# Editing a minibinder against a CheY-like receiver protein

The target was a CheY-like receiver protein from Alphaproteobacteria.

Target sequence: MRPDIANDVTVLIVEDEPLVLDMISQELTDQGFSVLEADTAEAALSIIQSGQSVDVLFTDIRLPGEMDGWRLAATVRECKPELPVIYATGYTVERAEQVPGSVFLKKPYRPSAIAETIRTLMGAGNGRAN

Starting binder sequence: HGESEEERELRKKIRFFMFGFLTFREYIKEKGKKYKNKEELFEDAKEFLLKNENYSKHVKEDEEIVDKAFEYIYKRIFQ

A model of the two together, with the target as the first chain:
């Protein structure tokens, strides 16, 4: 059994397509993470404002409604300035709207890359200056 | 649980290809692509994955699993 940070990490997944959301949730659960699910940016904000523990935001850039993943992440960072953010991106991304220190996963990514990316972000963000 | 190692590995491989095909579905919706039949759709879906470095080798190596994953997705989201 390897040491794994996943047991203490909750990922908020923001994805409007139910089959994709379920697949991401299954992958992260299989890797030991706790997951919270939202199908809109507004639902994601509700979860965060409810006081539930969220350690990572994993969001699609394109979301239904008026708030996309760019704006969602920026809004969340106003209350959680250090929250790690991963964007799932399609084929065309030319706008530099990402919050500082965030990363992209370009579709179609390997499902295992989600957990790998989270572990990298959590390790890199553990307060080490150099 | 009652899931064997072989069953878990198969499930993970099917999930891998299903992610790829779900991304393909997003792509063709954005492009407005239409297909005459299931076979034409499947061939374009495979070509889509073959162009991606994360998938290309696996598509070639795991043809039966690719077929199974596509059949599952086809019944749920392409009909």
């Amino acid at each position: 059994m390897r040491p794994d940070i996943a047991n203490d990490v909750t990922v908020l997944i923001v994805e409007d397509e139910p089959l994709v959301l379920d697949m991401i949730s299954q992958e992260l659960t299989d890797q030991g993470f706790s997951v919270l699910e939202a199908d809109t940016a507004e639902a994601a904000l509700s979860i965060i404002q409810s006081g539930q523990s969220v350690d990572v935001l994993f969001t699609d850039i394109r979301l239904p409604g008026e708030m996309d993943g760019w704006r969602l992440a920026a809004t969340v960072r106003e209350c959680k300035p250090e929250l790690p953010v991963i964007y799932a991106t399609g084929y065309t991304v030319e706008r530099a709207e990402q919050v500082p220190g965030s990363v992209f996963l370009k579709k179609p990514y390997r499902p295992s890359a989600i957990a790998e990316t989270i572990r990298t972000l959590m390790g890199a963000g553990n307060g080490r200056a150099n | 649980h009652g899931e064997s190692e072989e069953e878990r590995e198969l499930r993970k491989k099917i999930r891998f290809f299903m992610f790829g095909f779900l991304t393909f579905r997003e792509y063709i919706k954005e492009k407005g692509k239409k297909y005459k039949n299931k076979e034409e759709l499947f061939e374009d879906a495979k070509e889509f994955l073959l162009k991606n470095e994360n998938y290309s080798k696996h598509v070639k190596e795991d043809e039966e699993i690719v077929d199974k994953a596509f059949e599952y997705i086809y019944k749920r989201i392409f009909q």

All structures and changes in binding described here were computed, not measured.

## Round 1: p.Thr23Leu

The edit p.Thr23Leu, in the binder's first helix, strengthened predicted binding. Threonine had rested against target Lys107 and Pro108. Leucine kept those contacts and reached target Tyr109, as did binder Tyr55. The longer, nonpolar side chain probably covered this loop better, outweighing losses elsewhere that included salt bridges from binder Arg11 and Arg15. This design became the parent, the best so far and the basis for further edits.

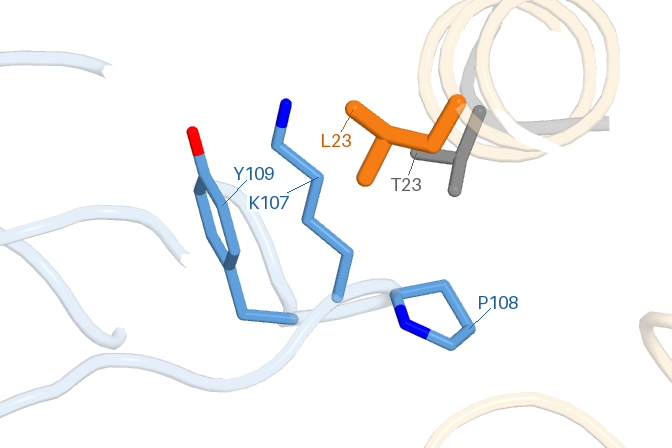
Binder p.Thr23Leu beside target Lys107, Pro108 and Tyr109, with the old side chain gray, the new one orange and target residues blue. Throughout, dashed lines are the polar contacts of just the one model drawn; the text goes by what most predictions agree on, which may be fewer bonds.

## Round 2: p.Phe19His

The predicted outcome of p.Phe19His was a large loss of binding. In the parent, Phe19 projected from the first helix onto target Met23, Ile24, Tyr109 and Pro111. The variant could not be placed reliably, but the smaller, more polar histidine presumably suited that hydrophobic patch poorly. The parent was kept.

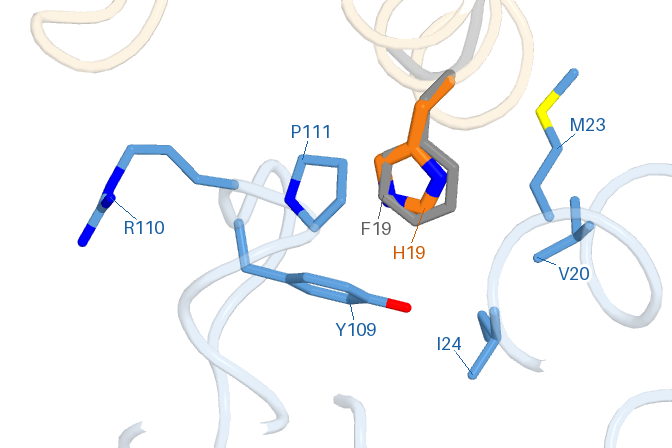
Binder p.Phe19His among target residues including Met23, Ile24, Tyr109 and Pro111.

## Round 3: p.Arg25Leu/p.Arg76Lys

For p.Arg25Leu/p.Arg76Lys, the prediction was essentially no change from the parent, which stayed. Leucine gave up the first-helix salt bridge to target Glu17, while lysine, in the fourth helix, lay against target Leu19 as arginine had. Binder Arg15 regained its bridge to target Glu27, and binder Ile77 its contact with target Leu19, possibly offsetting the loss.

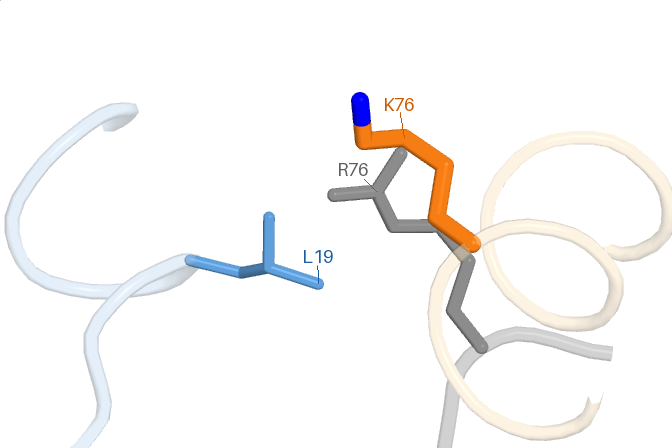
Binder p.Arg76Lys next to target Leu19.

## Round 4: p.Glu26Ala/p.Arg76Lys

The pair p.Glu26Ala/p.Arg76Lys was predicted to weaken binding and was dropped. Glu26, in the binder's first helix, had formed a salt bridge with target Lys107, despite lying near the target's acidic Glu15 and Asp60. Alanine hardly reached Lys107, while binder Lys76 preserved the contact with target Leu19. The missing bridge was the likelier cause, although the alanine edit was not tested alone.

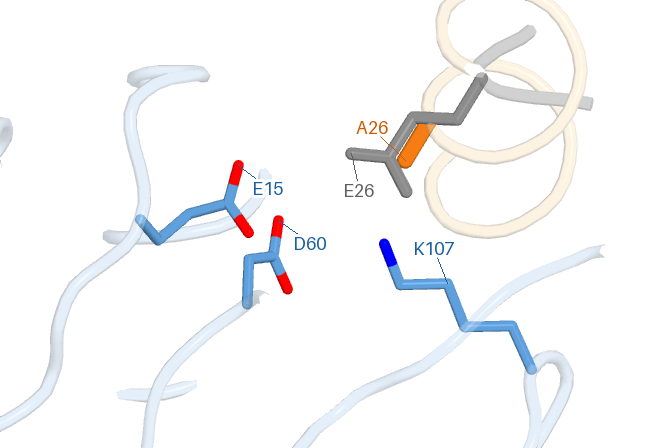
Binder p.Glu26Ala with target Glu15, Asp60 and Lys107.

## Round 5: p.Leu23Val/p.Asn54Lys

Once p.Leu23Val/p.Asn54Lys was introduced, the modelled interaction weakened sharply, and the parent stood. Binder Leu23 had covered target Lys107 to Tyr109, while Asn54, in a binder loop, had hydrogen-bonded to target Arg110 and the backbone of Pro108. No dependable arrangement emerged for the variant. Valine may have been too short, or lysine may have been repelled by Arg110, but the effects could not be separated.

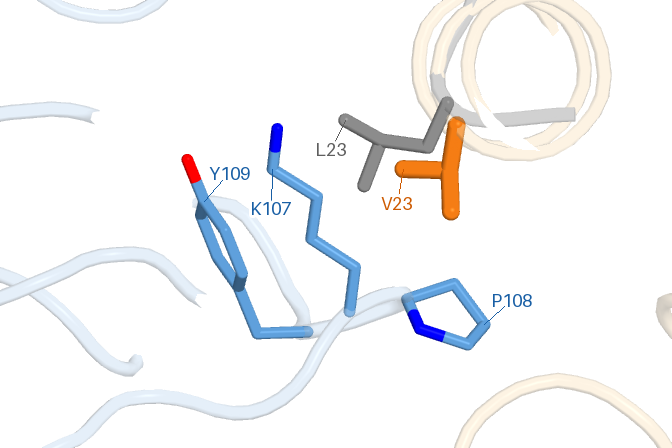
Binder p.Leu23Val, laid onto the parent's pose, with target Lys107, Pro108 and Tyr109.

## Round 6: p.Phe16Gly/p.Glu26His

Applied to the parent, p.Phe16Gly/p.Glu26His yielded a looser predicted binder, which was set aside. The first-helix Phe16 had leaned on target Arg110 and Pro111, whereas glycine only grazed Pro111. Histidine replaced the salt bridge to target Lys107 with a marginal contact. Either loss could have mattered, as could glycine's tendency to destabilize helices.

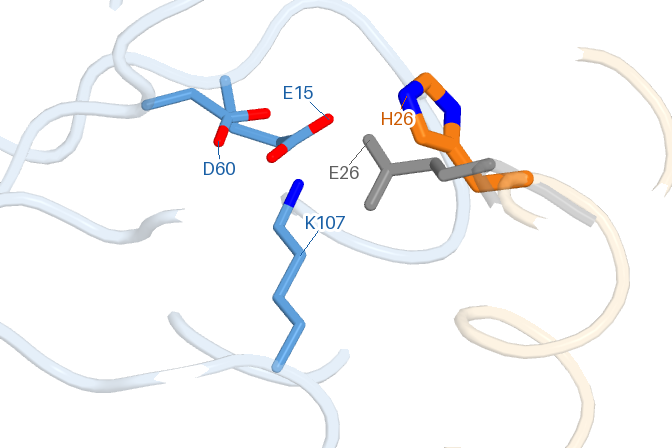
Binder p.Glu26His near target Glu15, Asp60 and Lys107.

## Round 7: p.Glu26Lys/p.Tyr55Val

The edits p.Glu26Lys/p.Tyr55Val weakened predicted binding and were not kept. Lysine formed salt bridges with target Glu15, Asp16 and Asp60, but placed a positive charge beside target Lys107. In the binder loop, Tyr55 had packed against target Pro108 and Tyr109 and hydrogen-bonded to the latter's backbone. Valine merely brushed target Pro108 and Arg110, a loss that plausibly outweighed any benefit from the new charge pairs.

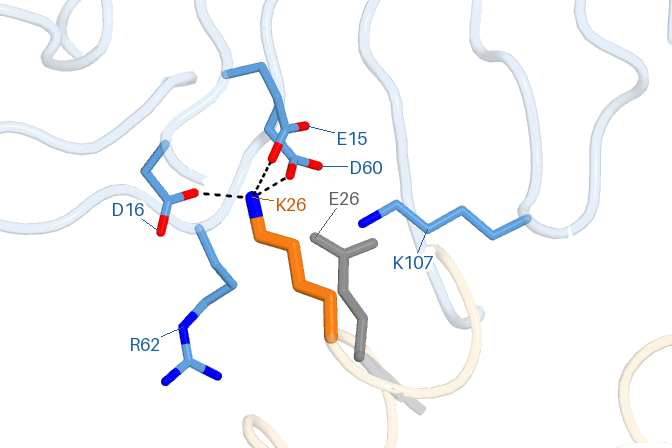
Binder p.Glu26Lys with target Glu15, Asp16, Asp60, Arg62 and Lys107.

## Round 8: p.Leu22Val/p.Arg76Val

The computed outcome of p.Leu22Val/p.Arg76Val was no appreciable change in binding, so the parent remained. At position 22 in the first helix, valine still met target Leu19 and Val20, conserving a hydrophobic pairing. At position 76, valine scarcely reached target Leu19. The two shorter side chains were tolerated together, which did not establish that each was neutral alone.

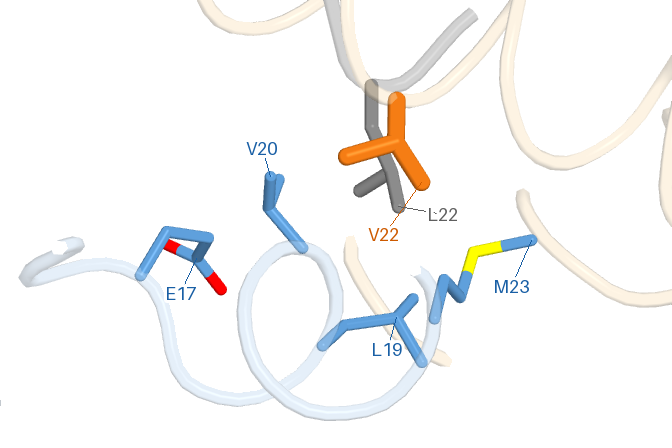
Binder p.Leu22Val facing target Glu17, Leu19, Val20 and Met23.

## Round 9: p.Phe19Trp/p.Tyr55Val

For p.Phe19Trp/p.Tyr55Val, the prediction was a large regression from the parent, and both edits were discarded. Tryptophan stayed on the hydrophobic patch, gaining target Val20 but losing Pro111, while binder Val55 made no lasting contact. Neighboring contacts shifted too, with binder Met18 replacing Leu22 against target Leu19. The bulkier ring may have reseated the helix, but its effect was confounded with the loss of the loop tyrosine.

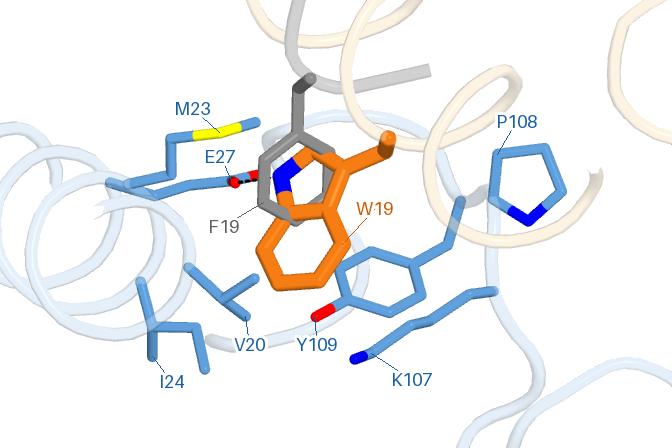
Binder p.Phe19Trp among target residues including Val20, Met23, Ile24 and Tyr109.

## Round 10: p.Leu23Asn

The edit p.Leu23Asn was predicted to weaken binding, so leucine stayed. Asparagine still touched target Lys107 and Pro108 but lost Tyr109, returning to the footprint of the original threonine. Although similar to leucine in size, it ends in a polar amide that is costly to bury. This supported the inference that the site favored nonpolar bulk reaching Tyr109.

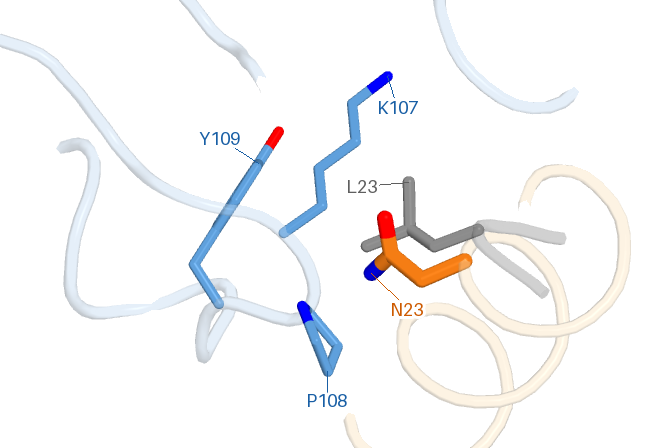
Binder p.Leu23Asn beside target Lys107, Pro108 and Tyr109.

## Round 11: p.Phe16Tyr

Once p.Phe16Tyr was introduced, the computed interaction weakened, and the edit was dropped. Both rings lay against target Arg110 and Pro111, and no contacts changed elsewhere. The contacts therefore did not explain why the added hydroxyl was unfavorable.

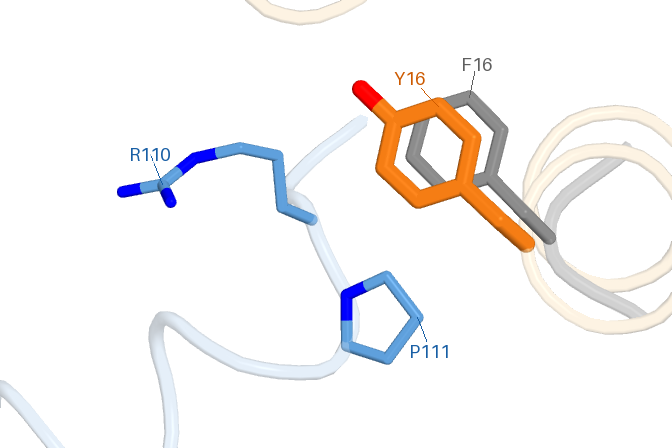
Binder p.Phe16Tyr next to target Arg110 and Pro111.

## Round 12: p.Tyr55Arg

Applied to the parent, p.Tyr55Arg yielded a far looser predicted binder and was rejected. Tyrosine had supplied packing against target Pro108 and Tyr109 along with a backbone hydrogen bond, whereas the variant's position on the target was uncertain. A flexible cation probably could not replace that ring, especially near target Arg110. Unlike the paired valine edits, this round isolated position 55 as sensitive.

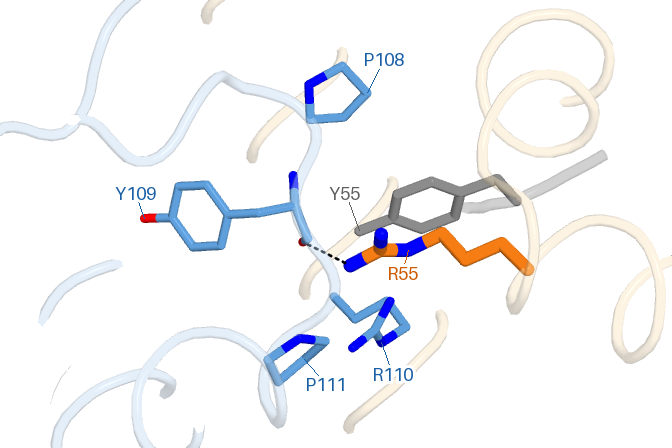
Binder p.Tyr55Arg with target Pro108, Tyr109, Arg110 and Pro111.

## Round 13: p.Phe19Ser

The edit p.Phe19Ser greatly weakened predicted binding, leaving the parent in place. Phenylalanine had spanned Met23 and Ile24 on the target's helix and the neighboring Tyr109 and Pro111. Serine, like histidine before it, gave no trustworthy model of the complex. Its small, polar side chain would probably leave this hydrophobic space unfilled.

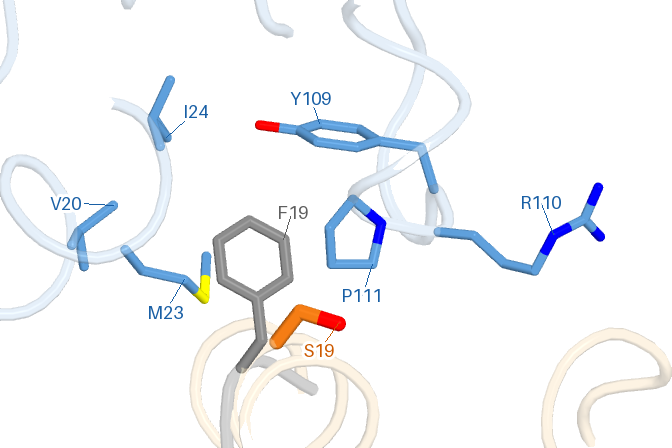
Binder p.Phe19Ser among target residues including Met23, Ile24, Tyr109 and Pro111.

## Round 14: p.Leu22Lys/p.Arg25Val

The predicted outcome of p.Leu22Lys/p.Arg25Val was a large loss of binding, and neither edit was retained. Binder Leu22 had covered target Leu19 and Val20, and binder Arg25 had paired with target Glu17. The variant's contacts could not be assigned with confidence. Since losing that salt bridge had been tolerated in round 3, suspicion fell on placing charged lysine against a nonpolar surface, though valine's poor fit to helices could also have contributed.

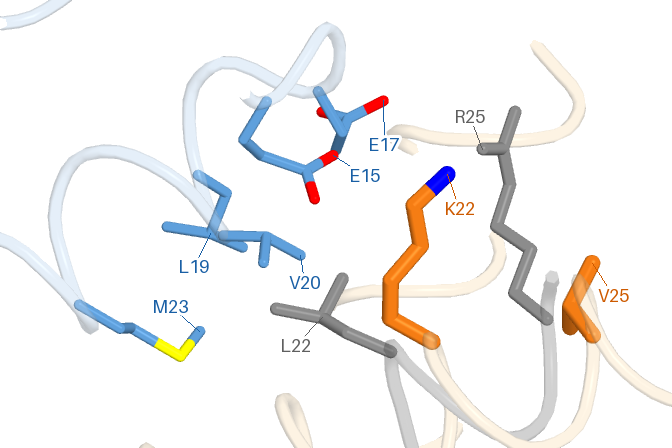
Binder p.Leu22Lys/p.Arg25Val with target Glu15, Glu17, Leu19, Val20 and Met23.

## Round 15: p.Glu26Arg/p.Phe48Tyr

For p.Glu26Arg/p.Phe48Tyr, computed binding was about level with the parent, which was kept. Arginine formed salt bridges with target Glu15, Asp16 and Asp60 and a hydrogen bond to the backbone of target Arg62, but sat near the like-charged Lys107. In the binder's second helix, Tyr48 met target Pro108 as phenylalanine had. In this region of mixed charge, the reversal seemingly exchanged one balance of attraction and repulsion for another.

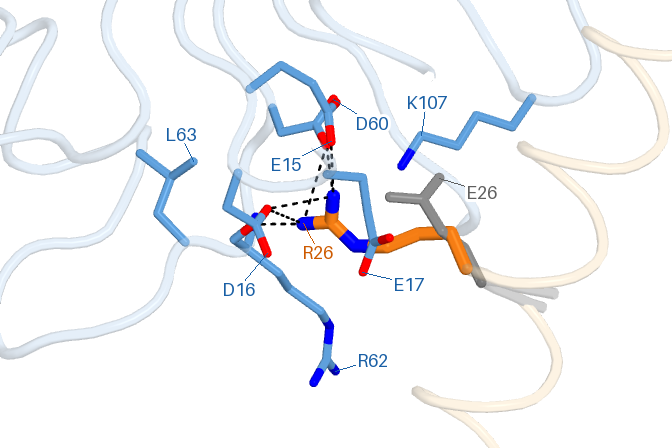
Binder p.Glu26Arg among target residues including Glu15, Asp16, Asp60, Arg62 and Lys107.

## Round 16: p.Arg25Trp/p.Lys51Ala

The pair p.Arg25Trp/p.Lys51Ala was predicted to strengthen binding, and this design became the parent. Tryptophan made no persistent target contact, and binder Lys29 took over Arg25's salt bridge to target Glu17. Position 51, in the second helix, had no stable contact before or after. The contacts did not readily explain the gain, and neither edit could be credited alone.

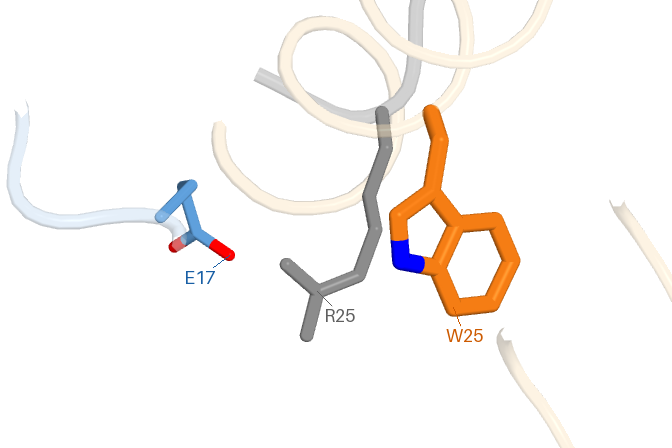
Binder p.Arg25Trp with target Glu17.

## Round 17: p.Lys12Phe/p.Phe19His

Once p.Lys12Phe/p.Phe19His was introduced into the new parent, the modelled interaction weakened greatly, and the pair was discarded. In the first helix, Lys12 had made no consistent contact, and phenylalanine only skimmed target Glu27. Binder His19 held on to target Tyr109 and Pro111 but lost Met23 and Ile24. Given round 2, this lost hydrophobic packing was the probable cause.

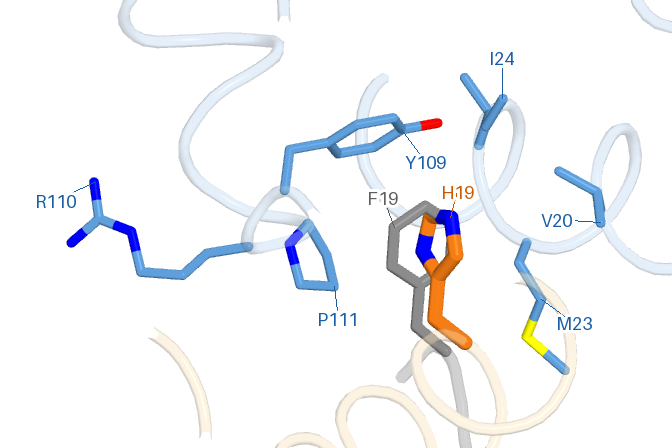
Binder p.Phe19His with target Val20, Met23, Ile24, Tyr109, Arg110 and Pro111.

## Round 18: p.Lys12Phe/p.Phe16Thr

Applied to the parent, p.Lys12Phe/p.Phe16Thr yielded a tighter predicted binder, which became the parent in turn. Unlike lysine, Phe12 rested against target Asp30, while Thr16 maintained the old ring's contacts with target Arg110 and Pro111. Binder Arg11 regained its salt bridge to target Asp30, and binder Arg15 and Phe19 added packing against target Glu27 and Val20, respectively, although binder Asn54 lost its packing against Arg110. The first helix may have settled more snugly, but the gain could be assigned only to the pair.

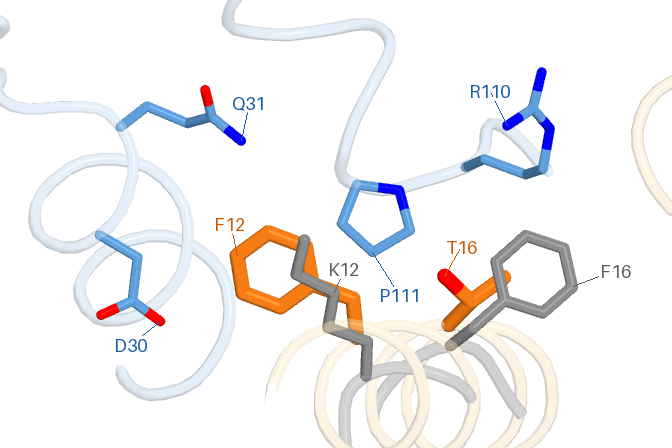
Binder p.Lys12Phe/p.Phe16Thr with target Asp30, Gln31, Arg110 and Pro111.

## Round 19: p.Leu22Val

The edit p.Leu22Val weakened predicted binding and was not kept. Valine touched target Leu19, Val20 and Met23, as leucine had. Elsewhere some packing was gained, but binder Phe12 and Arg15 lost packing against target Asp30 and Glu27, and binder Arg76 lost a salt bridge to target Asp22. The shorter side chain may have shifted the helix. The same edit had been tolerated in round 8, with a different parent and a partner edit, so its cost appeared to depend on context.

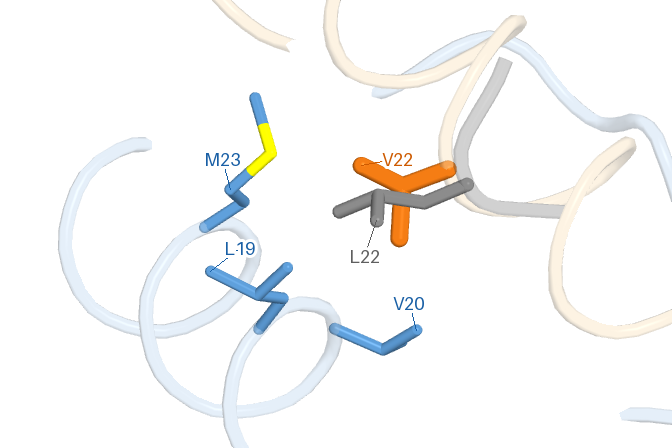
Binder p.Leu22Val facing target Leu19, Val20 and Met23.

## The resulting design: p.Lys12Phe/p.Phe16Thr/p.Thr23Leu/p.Arg25Trp/p.Lys51Ala

The best design overall came from round 18 and included the edits kept in rounds 1 and 16. Its predicted binding was far better than that of the starting design, and its interface was modelled with confidence.

Final binder sequence: HGESEEERELRFKIRTFMFGFLLFWEYIKEKGKKYKNKEELFEDAKEFLLANENYSKHVKEDEEIVDKAFEYIYKRIFQ

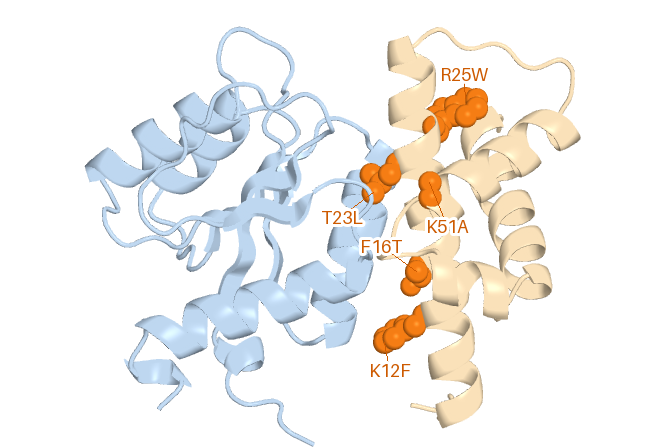
The whole final complex, with the target pale blue, the binder pale orange and the side chains that differ from the start as orange spheres.

## What this target wanted from a binder

The predictions favored a hydrophobic stripe along the binder's first helix. Phenylalanine at 19 bridged target Val20, Met23 and Ile24 to Tyr109 and Pro111. Leucine at 22 covered target Leu19, Val20 and Met23, and leucine at 23 lay along target Lys107 to Tyr109. Beside this stripe, the binder's loop Tyr55 offered both a ring for packing and a hydrogen bond to the target backbone.

Around that core, the favored design matched charges: binder Arg11 and Arg15 with the target's Glu27 and Asp30 patch, and binder Glu26, Lys29, Glu30 and Arg76 with target Lys107, Glu17, Arg62 and Asp22, respectively. Position 26 appeared to prefer a side chain able to form a salt bridge, although extra bridges did not guarantee a gain. Phe12 with Thr16, and Trp25 with Ala51, were supported only as pairs.

The predictions argued against small or polar replacements for Phe19, polar residues at 23, arginine at 55, tyrosine at 16 and, in the best design, valine at 22. Glycine at 16, tryptophan at 19, lysine at 22 and valine at 23 or 55 were also suspect, though each appeared only alongside another edit. The safest predicted course was to keep the hydrophobic core filled and the loop tyrosine intact, and to vary the edges of the interface.